Engineer: The target is a DUF3783 domain-containing protein from Clostridium: MENKSQVLIYGFTNDEISQIKETFNESKIPSILTLSESMAKMKINDIMEGKENLTDDTKLPDEKLVLFNNVSDKKIEKVIPAVIKISNKKPIFAVVTPVSINWSLKYLIEHMIDERSWYLKNNKK

The starting binder is a nanobody: QVQLVQSGGGLVQAGGSLRLSCAASVRGFTILAMGWYRQAPGKQRELVADILRSGSTLYADSGKGRFTISRDNAKNTVYLQMNRLKPEDTAVYYCHAHLRGRRTSDAWGQGTQVTVSS

The two are predicted to dock like this:
């Protein structure tokens, strides 16, 4: 099965989602999947395959996420500024890797928060 | 320069326990996440457990409730305690580190065989 070019987004408002979808369509990114808190325990790979294992007992951090799978660097560099302009707060941007594809949505977000905290602590000036 | 050195493993009877250790020697990198993956013959490498610097953990369903991951950040060492082992746990176990330098990257240990006899 070929690796599908797609973007997963989480934590955006309905108005923001509409604008993001318009931006991604202009950049020829054909697949955008809107994530929900109910997917918190699902592996990234299972979410991308369209499987369901929803939960109502797991909270996600209050973050916005844009997760790229098999999207060229050129397209990523083009869309990031546009999404930042649309969003009411700075989103986390990440790419799916052979390691992170096995992580749950919750764990991936926690990892990105941990990395940001390390970066801020070590690059404050 | 990144080197992950694993210890532990071996042959154990079903119902037994093993403890795996992995010490990371890193230069020029910060270790963000560490974990354990396994690969049985004819299967893909799969997650067993992963742990962040913060102590937050992730467990695969196959070992949930039987396996415990822990980490010593000062020693850059991760541990996997495996209890109530089953023949289905037989695999080569690989230590993993998710690293931050100029870019993020992944490092793997050499692998250690765990064999659970019935």
């Amino acid at each position: 099965m070929e690796n599908k070019s797609q973007v997963l987004i989480y934590g955006f408002t309905n108005d923001e989602i509409s604008q993001i979808k318009e931006t991604f369509n202009e950049s020829k990114i054909p697949s955008i999947l809107t994530l929900s808190e109910s997917m918190a325990k699902m592996k990234i790979n299972d979410i991308m395959e369209g499987k369901e294992n929803l939960t109502d007992d797991t909270k996600l951090p209050d973050e916005k996420l844009v997760l790229f799978n098999n999207v060229s660097d050129k397209k990523i560099e083009k869309v990031i500024p546009a999404v930042i302009k649309i969003s009411n707060k700075k989103p986390i941007f990440a790419v799916v890797t052979p390691v992170s594809i096995n992580w749950s949505l919750k764990y991936l977000i926690e990892h990105m928060i941990d990395e940001r905290s390390w970066y801020l602590k070590n690059n404050k000036k | 320069q990144v080197q992950l050195v694993q210890s532990g493993g071996g042959l154990v009877q079903a119902g037994g326990s093993l403890r795996l250790s992995c010490a990371a020697s890193v230069r020029g990198f910060t270790i963000l996440a560490m974990g354990w993956y396994r690969q049985a013959p004819g299967k893909q490498r799969e997650l067993v457990a992963d742990i962040l610097r913060s102590g937050s953990t992730l467990y695969a369903d196959s070992g949930k409730g039987r396996f415990t991951i822990s980490r010593d950040n000062a020693k850059n060492t991760v541990y996997l305690q495996m209890n109530r082992l089953k023949p289905e746990d037989t695999a080569v176990y690989y230590c993993h580190a998710h690293l931050r330098g100029r870019r993020t990257s992944d490092a793997w240990g050499q692998g250690t065989q765990v064999t659970v006899s019935s």

Where do they meet?

Analyst: On a mostly helical target surface running from V99 to W118, with aromatic W103, Y107, H111 and W118 beside acidic E110, D114 and E115. Numbering is sequential along each chain and follows no antibody scheme. Every structure here is computed, and every outcome comes from comparing predicted interfaces, so nothing is measured.

Engineer: Is R to G at binder position 53 harmful or helpful?

Analyst: Harmful, according to the prediction. This CDR2 arginine only grazes the target's D114, as does glycine, so the contacts explain little. Losing a positive charge near an acid may matter. The starting design remains the parent sequence.

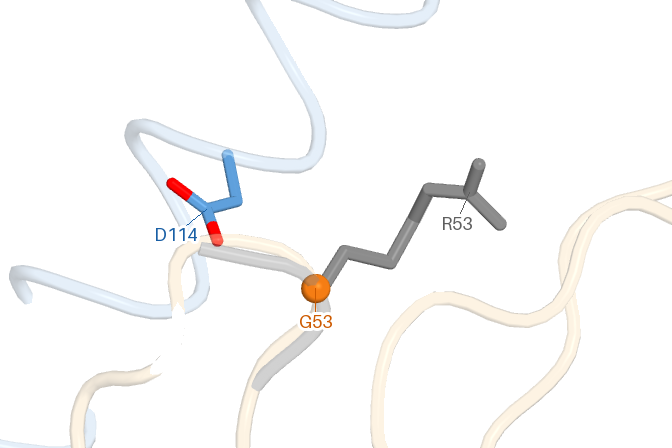
R to G at position 53 near target D114, with the old side chain gray, the new one orange and the target blue. Each close-up shows one of several predicted models, with close polar atoms joined by dashes; the text goes by what most predictions agree on, which may be fewer bonds.

Engineer: What's the binding verdict on R to T at position 53?

Analyst: Unfavorable: weaker predicted binding, so arginine stays. Threonine also just brushes the target's D114, and a new hydrogen bond from binder H98 to target H111 doesn't compensate. Again the replacement lacks arginine's charge and reach.

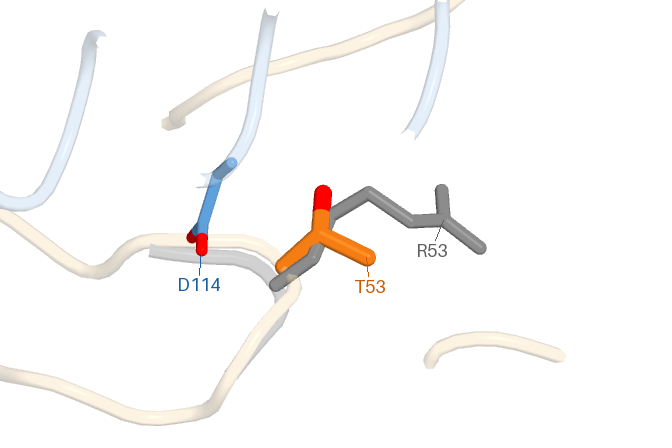
R to T at position 53, with target D114.

Engineer: Tell me if L to F at position 32, together with D to G at position 50, compromises binding.

Analyst: It doesn't; the pair strengthens predicted binding, and both mutations enter the parent sequence. In CDR1, F32 keeps leucine's contacts with target H111 and E115, and its larger ring also reaches W118. In CDR2, G50 gives up aspartate's hydrogen bond to target Y107 and hardly meets that ring. This round alone can't divide the credit.

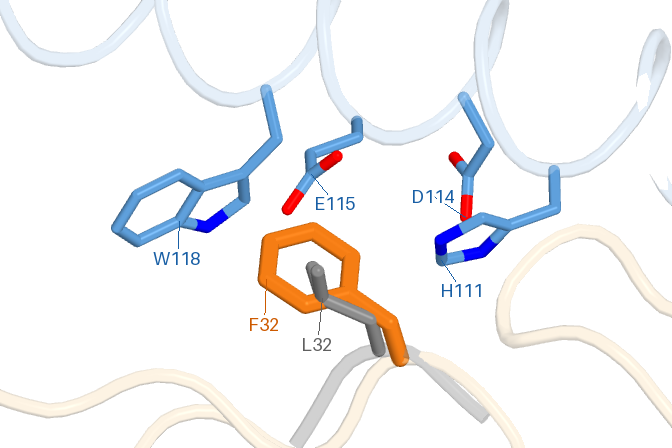
L to F at position 32, with target H111, D114, E115 and W118.

Engineer: What would you expect if S to P at position 54 were applied?

Analyst: Expect much weaker binding, likely, so serine stays. It sits in CDR2, in marginal contact with target D114. With proline, the binder can't be placed reliably, leaving no contacts to interpret. Proline restricts the backbone, which this particular parent sequence may tolerate poorly.

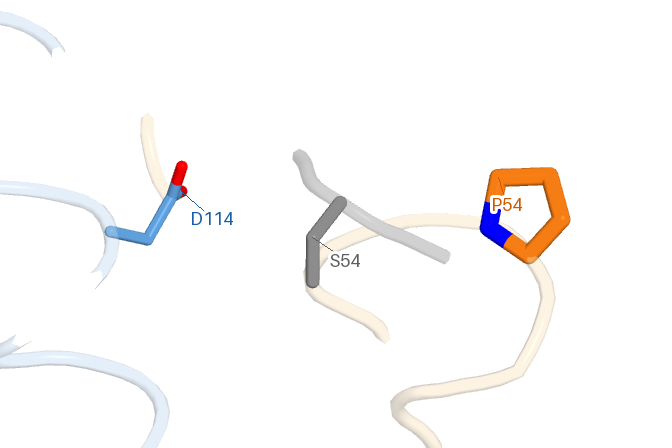
S to P at position 54, laid onto the earlier design's pose, with target D114.

Engineer: Does L to Y at position 52 hurt or help?

Analyst: It hurts badly in the prediction and is dropped. L52 in CDR2 nestles against target Y107, E110 and H111, whereas the tyrosine variant has no dependable bound arrangement. The ring may be too bulky for that space.

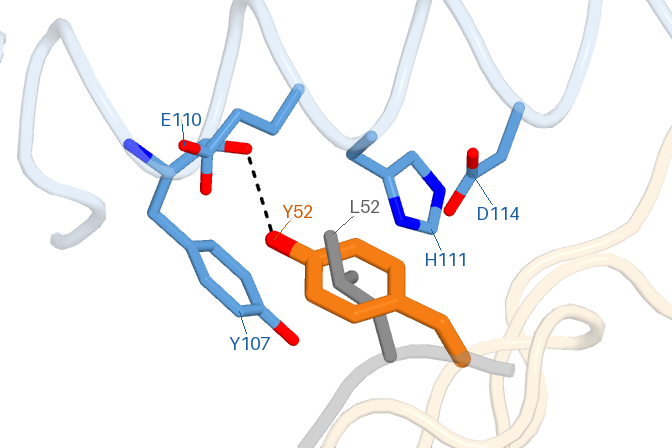
L to Y at position 52, with target Y107, E110, H111 and D114.

Engineer: What's the verdict on F to Y at position 29?

Analyst: Favorable: stronger predicted binding, and Y29 joins the parent sequence. Neither residue at this CDR1 position touches the target consistently, so contacts don't explain the gain. The added hydroxyl might influence the loop's shape.

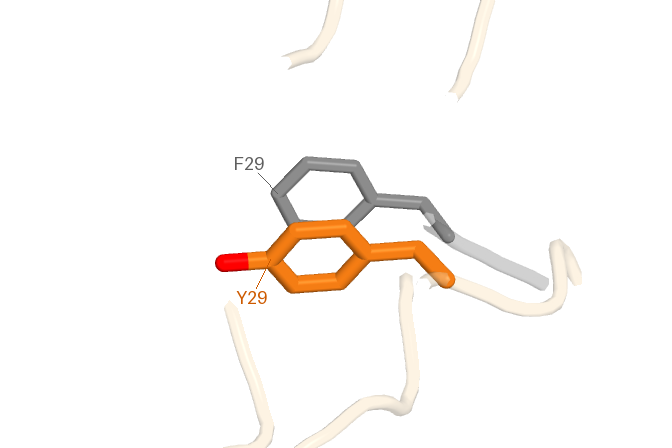
F to Y at position 29, with no target residue close enough to draw.

Engineer: Tell me if L to N at position 52 compromises binding.

Analyst: Yes, predicted binding is severely compromised, and leucine stays. Asparagine still meets target Y107 and hydrogen-bonds to E110, but loses H111. Binder R53 settles against target D114, yet binder A33 leaves target W103, and binder H96 and D106 leave target V99. Taken with the tyrosine result, this suggests that position 52 needs a medium-sized hydrophobic side chain.

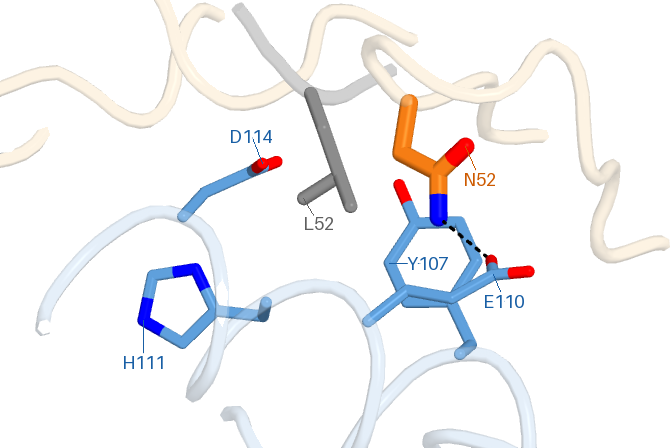
L to N at position 52, with target Y107, E110, H111 and D114.

Engineer: What would you expect from F to L at position 32?

Analyst: Expect weaker binding, likely. Leucine holds target H111 and E115 but misses D114 and W118, both of which phenylalanine reaches in this parent sequence. Binder S54 gains a hydrogen bond to target D114, while binder A33 loses target W103. Because G50 is unchanged, this reversal suggests that F32 contributes in its own right, and it stays.

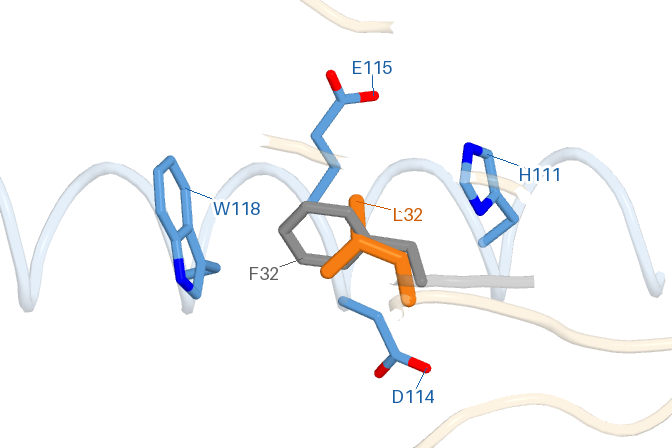
F to L at position 32, with target H111, D114, E115 and W118.

Engineer: Is L to R at position 58, with D to I at position 106, harmful or helpful?

Analyst: Very harmful, as modelled, and neither is kept. In CDR2, R58 retains target Y107 and forms a salt bridge with E110, but loses leucine's contact with W103. In CDR3, I106 keeps target V99 and adds T97. Binder framework residue Y37 also meets target V99 and N102, hydrogen-bonding to the V99 backbone. Leaving W103 or removing the aspartate could outweigh these additions, but the two mutations can't be separated.

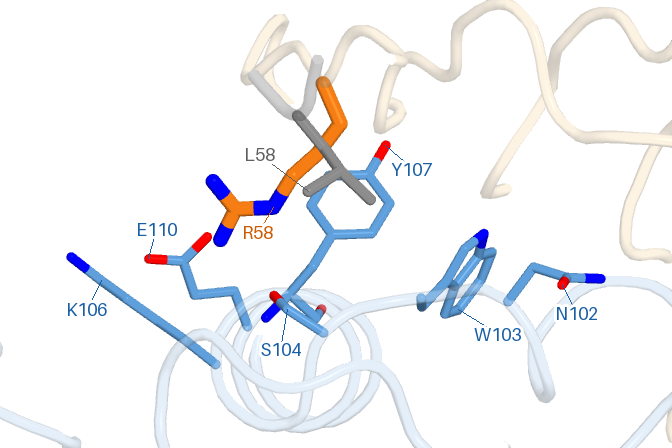
L to R at position 58, with target residues including W103, Y107 and E110.

Engineer: What's the binding verdict on R to D at position 53?

Analyst: Strongly unfavorable in the prediction, so arginine stays. It skims target D114 and W118, whereas aspartate skims only D114, and binder A33 loses target W103. Repulsion between the two acids would fit the series: neutral replacements do worse than arginine, and a negative one far worse.

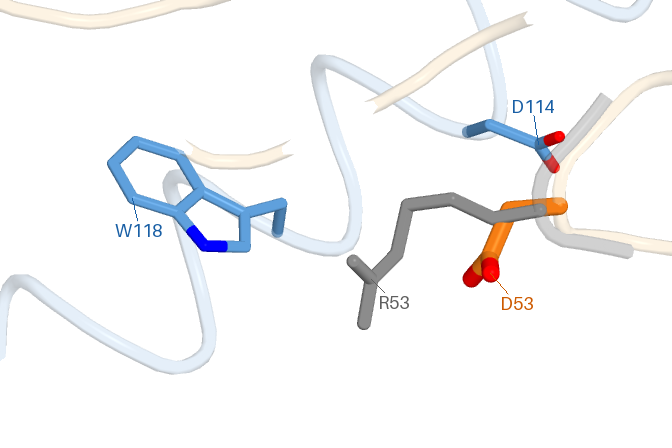
R to D at position 53, with target D114 and W118.

Engineer: Tell me if T to M at position 30, with D to V at position 106, compromises binding.

Analyst: Yes, computed binding weakens, and both are dropped. M30 in CDR1 lies against target W118, as threonine does. V106 keeps target V99 and adds T97, while binder Y37 touches target V99 and hydrogen-bonds to its backbone and to N102. These gains don't explain the decline. Both rounds that make position 106 hydrophobic fare poorly, but each carries a second mutation.

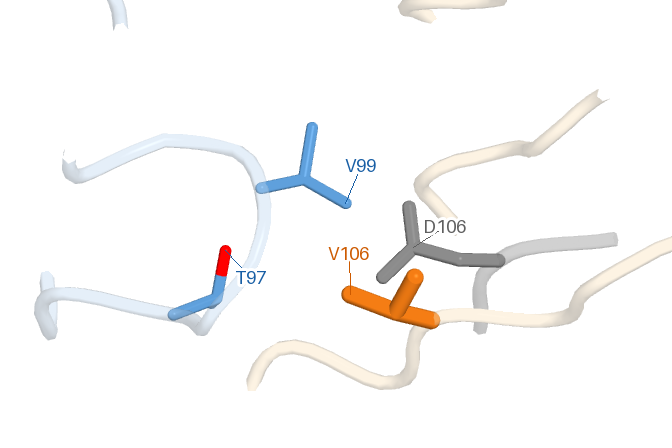
D to V at position 106, with target T97 and V99.

Engineer: What would you expect if L to Q at position 58 were applied?

Analyst: Expect roughly unchanged binding, so the parent sequence keeps leucine. Glutamine preserves the contacts with target W103 and Y107 and adds a hydrogen bond to the S104 backbone. Covering both rings may matter more here than adding a polar bond.

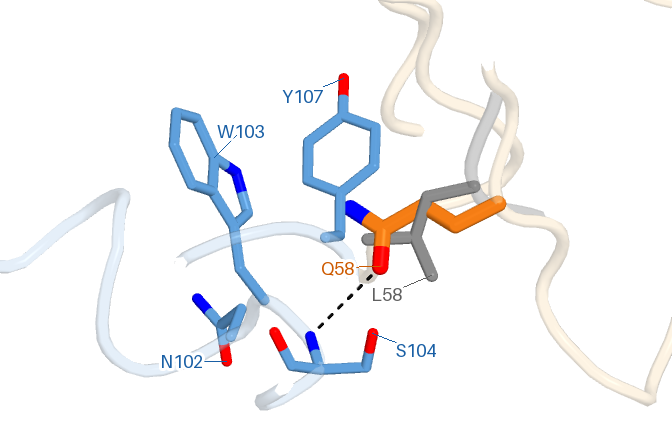
L to Q at position 58, with target N102, W103, S104 and Y107.

Engineer: Is F to K at position 32 harmful or helpful?

Analyst: Very harmful, by the prediction, and it is discarded. Lysine keeps target H111 and E115, even forming a salt bridge with the latter, but loses D114 and W118. Binder A33 also parts from target W103. A charge pair on a flexible chain seems a poor substitute for the ring's broad contact.

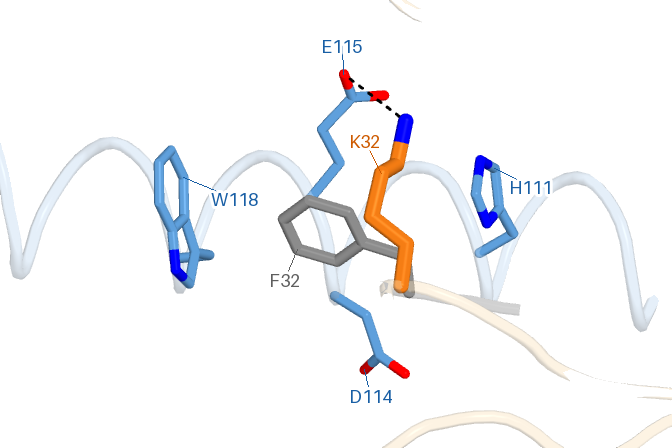
F to K at position 32, with target H111, D114, E115 and W118.

Engineer: What's the verdict on F to N at position 32?

Analyst: Indifferent: no real predicted change, so F32 stays. Asparagine gives up target D114, E115 and W118, but rests against H111 and hydrogen-bonds to both its side chain and its backbone. Binder S54 also gains a hydrogen bond to target D114. Well-placed polar bonds can apparently stand in for the ring.

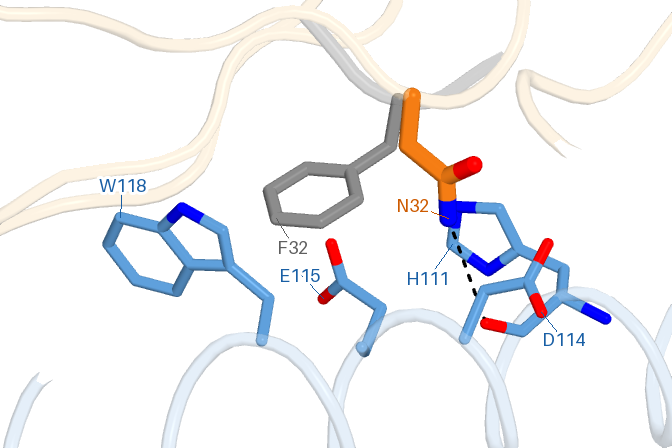
F to N at position 32, with target H111, D114, E115 and W118.

Engineer: Tell me if F to I at position 32 compromises binding.

Analyst: Yes, modelled binding falls sharply, and the parent sequence stands. Of phenylalanine's target partners, isoleucine keeps only E115. Binder S54 again bonds to target D114, but binder A33 loses target W103. Branching next to the backbone may keep isoleucine from fitting against H111, so hydrophobicity alone seems insufficient.

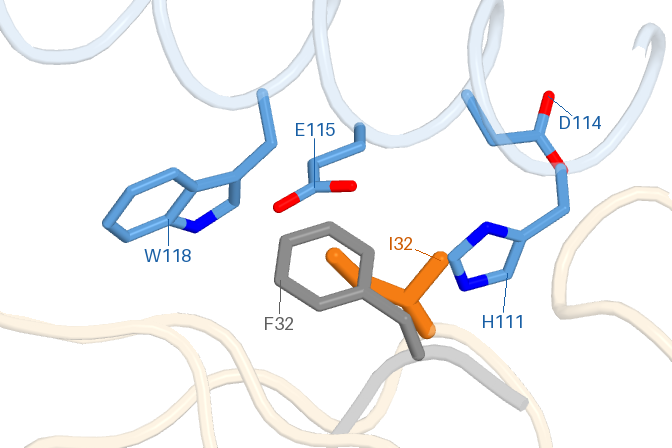
F to I at position 32, with target H111, D114, E115 and W118.

Engineer: What would you expect from S to P at position 54 in the current parent sequence?

Analyst: Expect stronger binding, probably, and the mutation is kept. Proline sits against target D114, which serine only grazes, and it may steady CDR2. The same mutation does far worse in the fourth round, where the only sequence difference is F29 in place of Y29. Its effect may depend on that residue, though the contacts don't show how, and variability in the predictions could contribute.

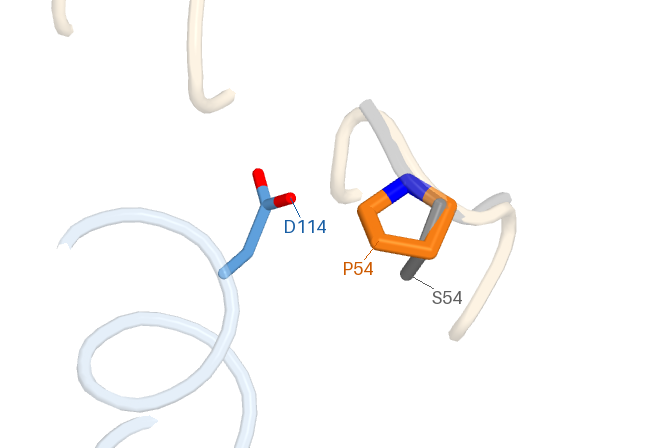
S to P at position 54, with target D114.

Engineer: Which design is best overall?

Analyst: This one, predicted to bind far better than the start: QVQLVQSGGGLVQAGGSLRLSCAASVRGYTIFAMGWYRQAPGKQRELVAGILRPGSTLYADSGKGRFTISRDNAKNTVYLQMNRLKPEDTAVYYCHAHLRGRRTSDAWGQGTQVTVSS

It carries F to Y at position 29, L to F at position 32, D to G at position 50 and S to P at position 54, and its interface is modelled with confidence.

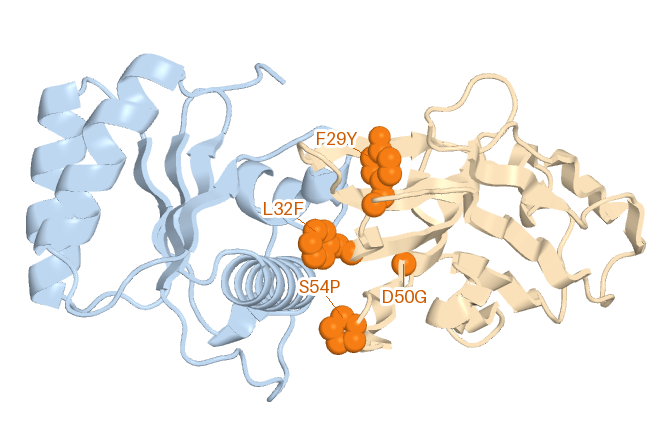
The final complex, with the target pale blue, the binder pale orange and side chains that differ from the start as orange spheres.

Engineer: What does this target want from a binder?

Analyst: The predictions favor close coverage of its aromatic residues. Binder position 32 suits phenylalanine, spanning target H111, E115 and W118, with hydrogen-bonding asparagine about equal. Position 52 suits leucine against target Y107, E110 and H111, and position 58 takes leucine or glutamine across target W103 and Y107. Position 53 favors arginine, which forms a salt bridge with target D114 in the final model.

Around these, binder T30, S56 and T104 hydrogen-bond to target W118, E110 and E115 respectively, while binder H96 and D106 cover target V99. In the binder, Y29 is favored without steady contact, P54 is favored only alongside it, and G50 is never assessed alone.

The predictions argue against tyrosine or asparagine at 52, against leucine, isoleucine or lysine at 32, and against glycine, threonine and especially aspartate at 53. Hydrophobic replacements at 106 are suspect, though not isolated. They also discourage trading contact with the target's rings for a new salt bridge.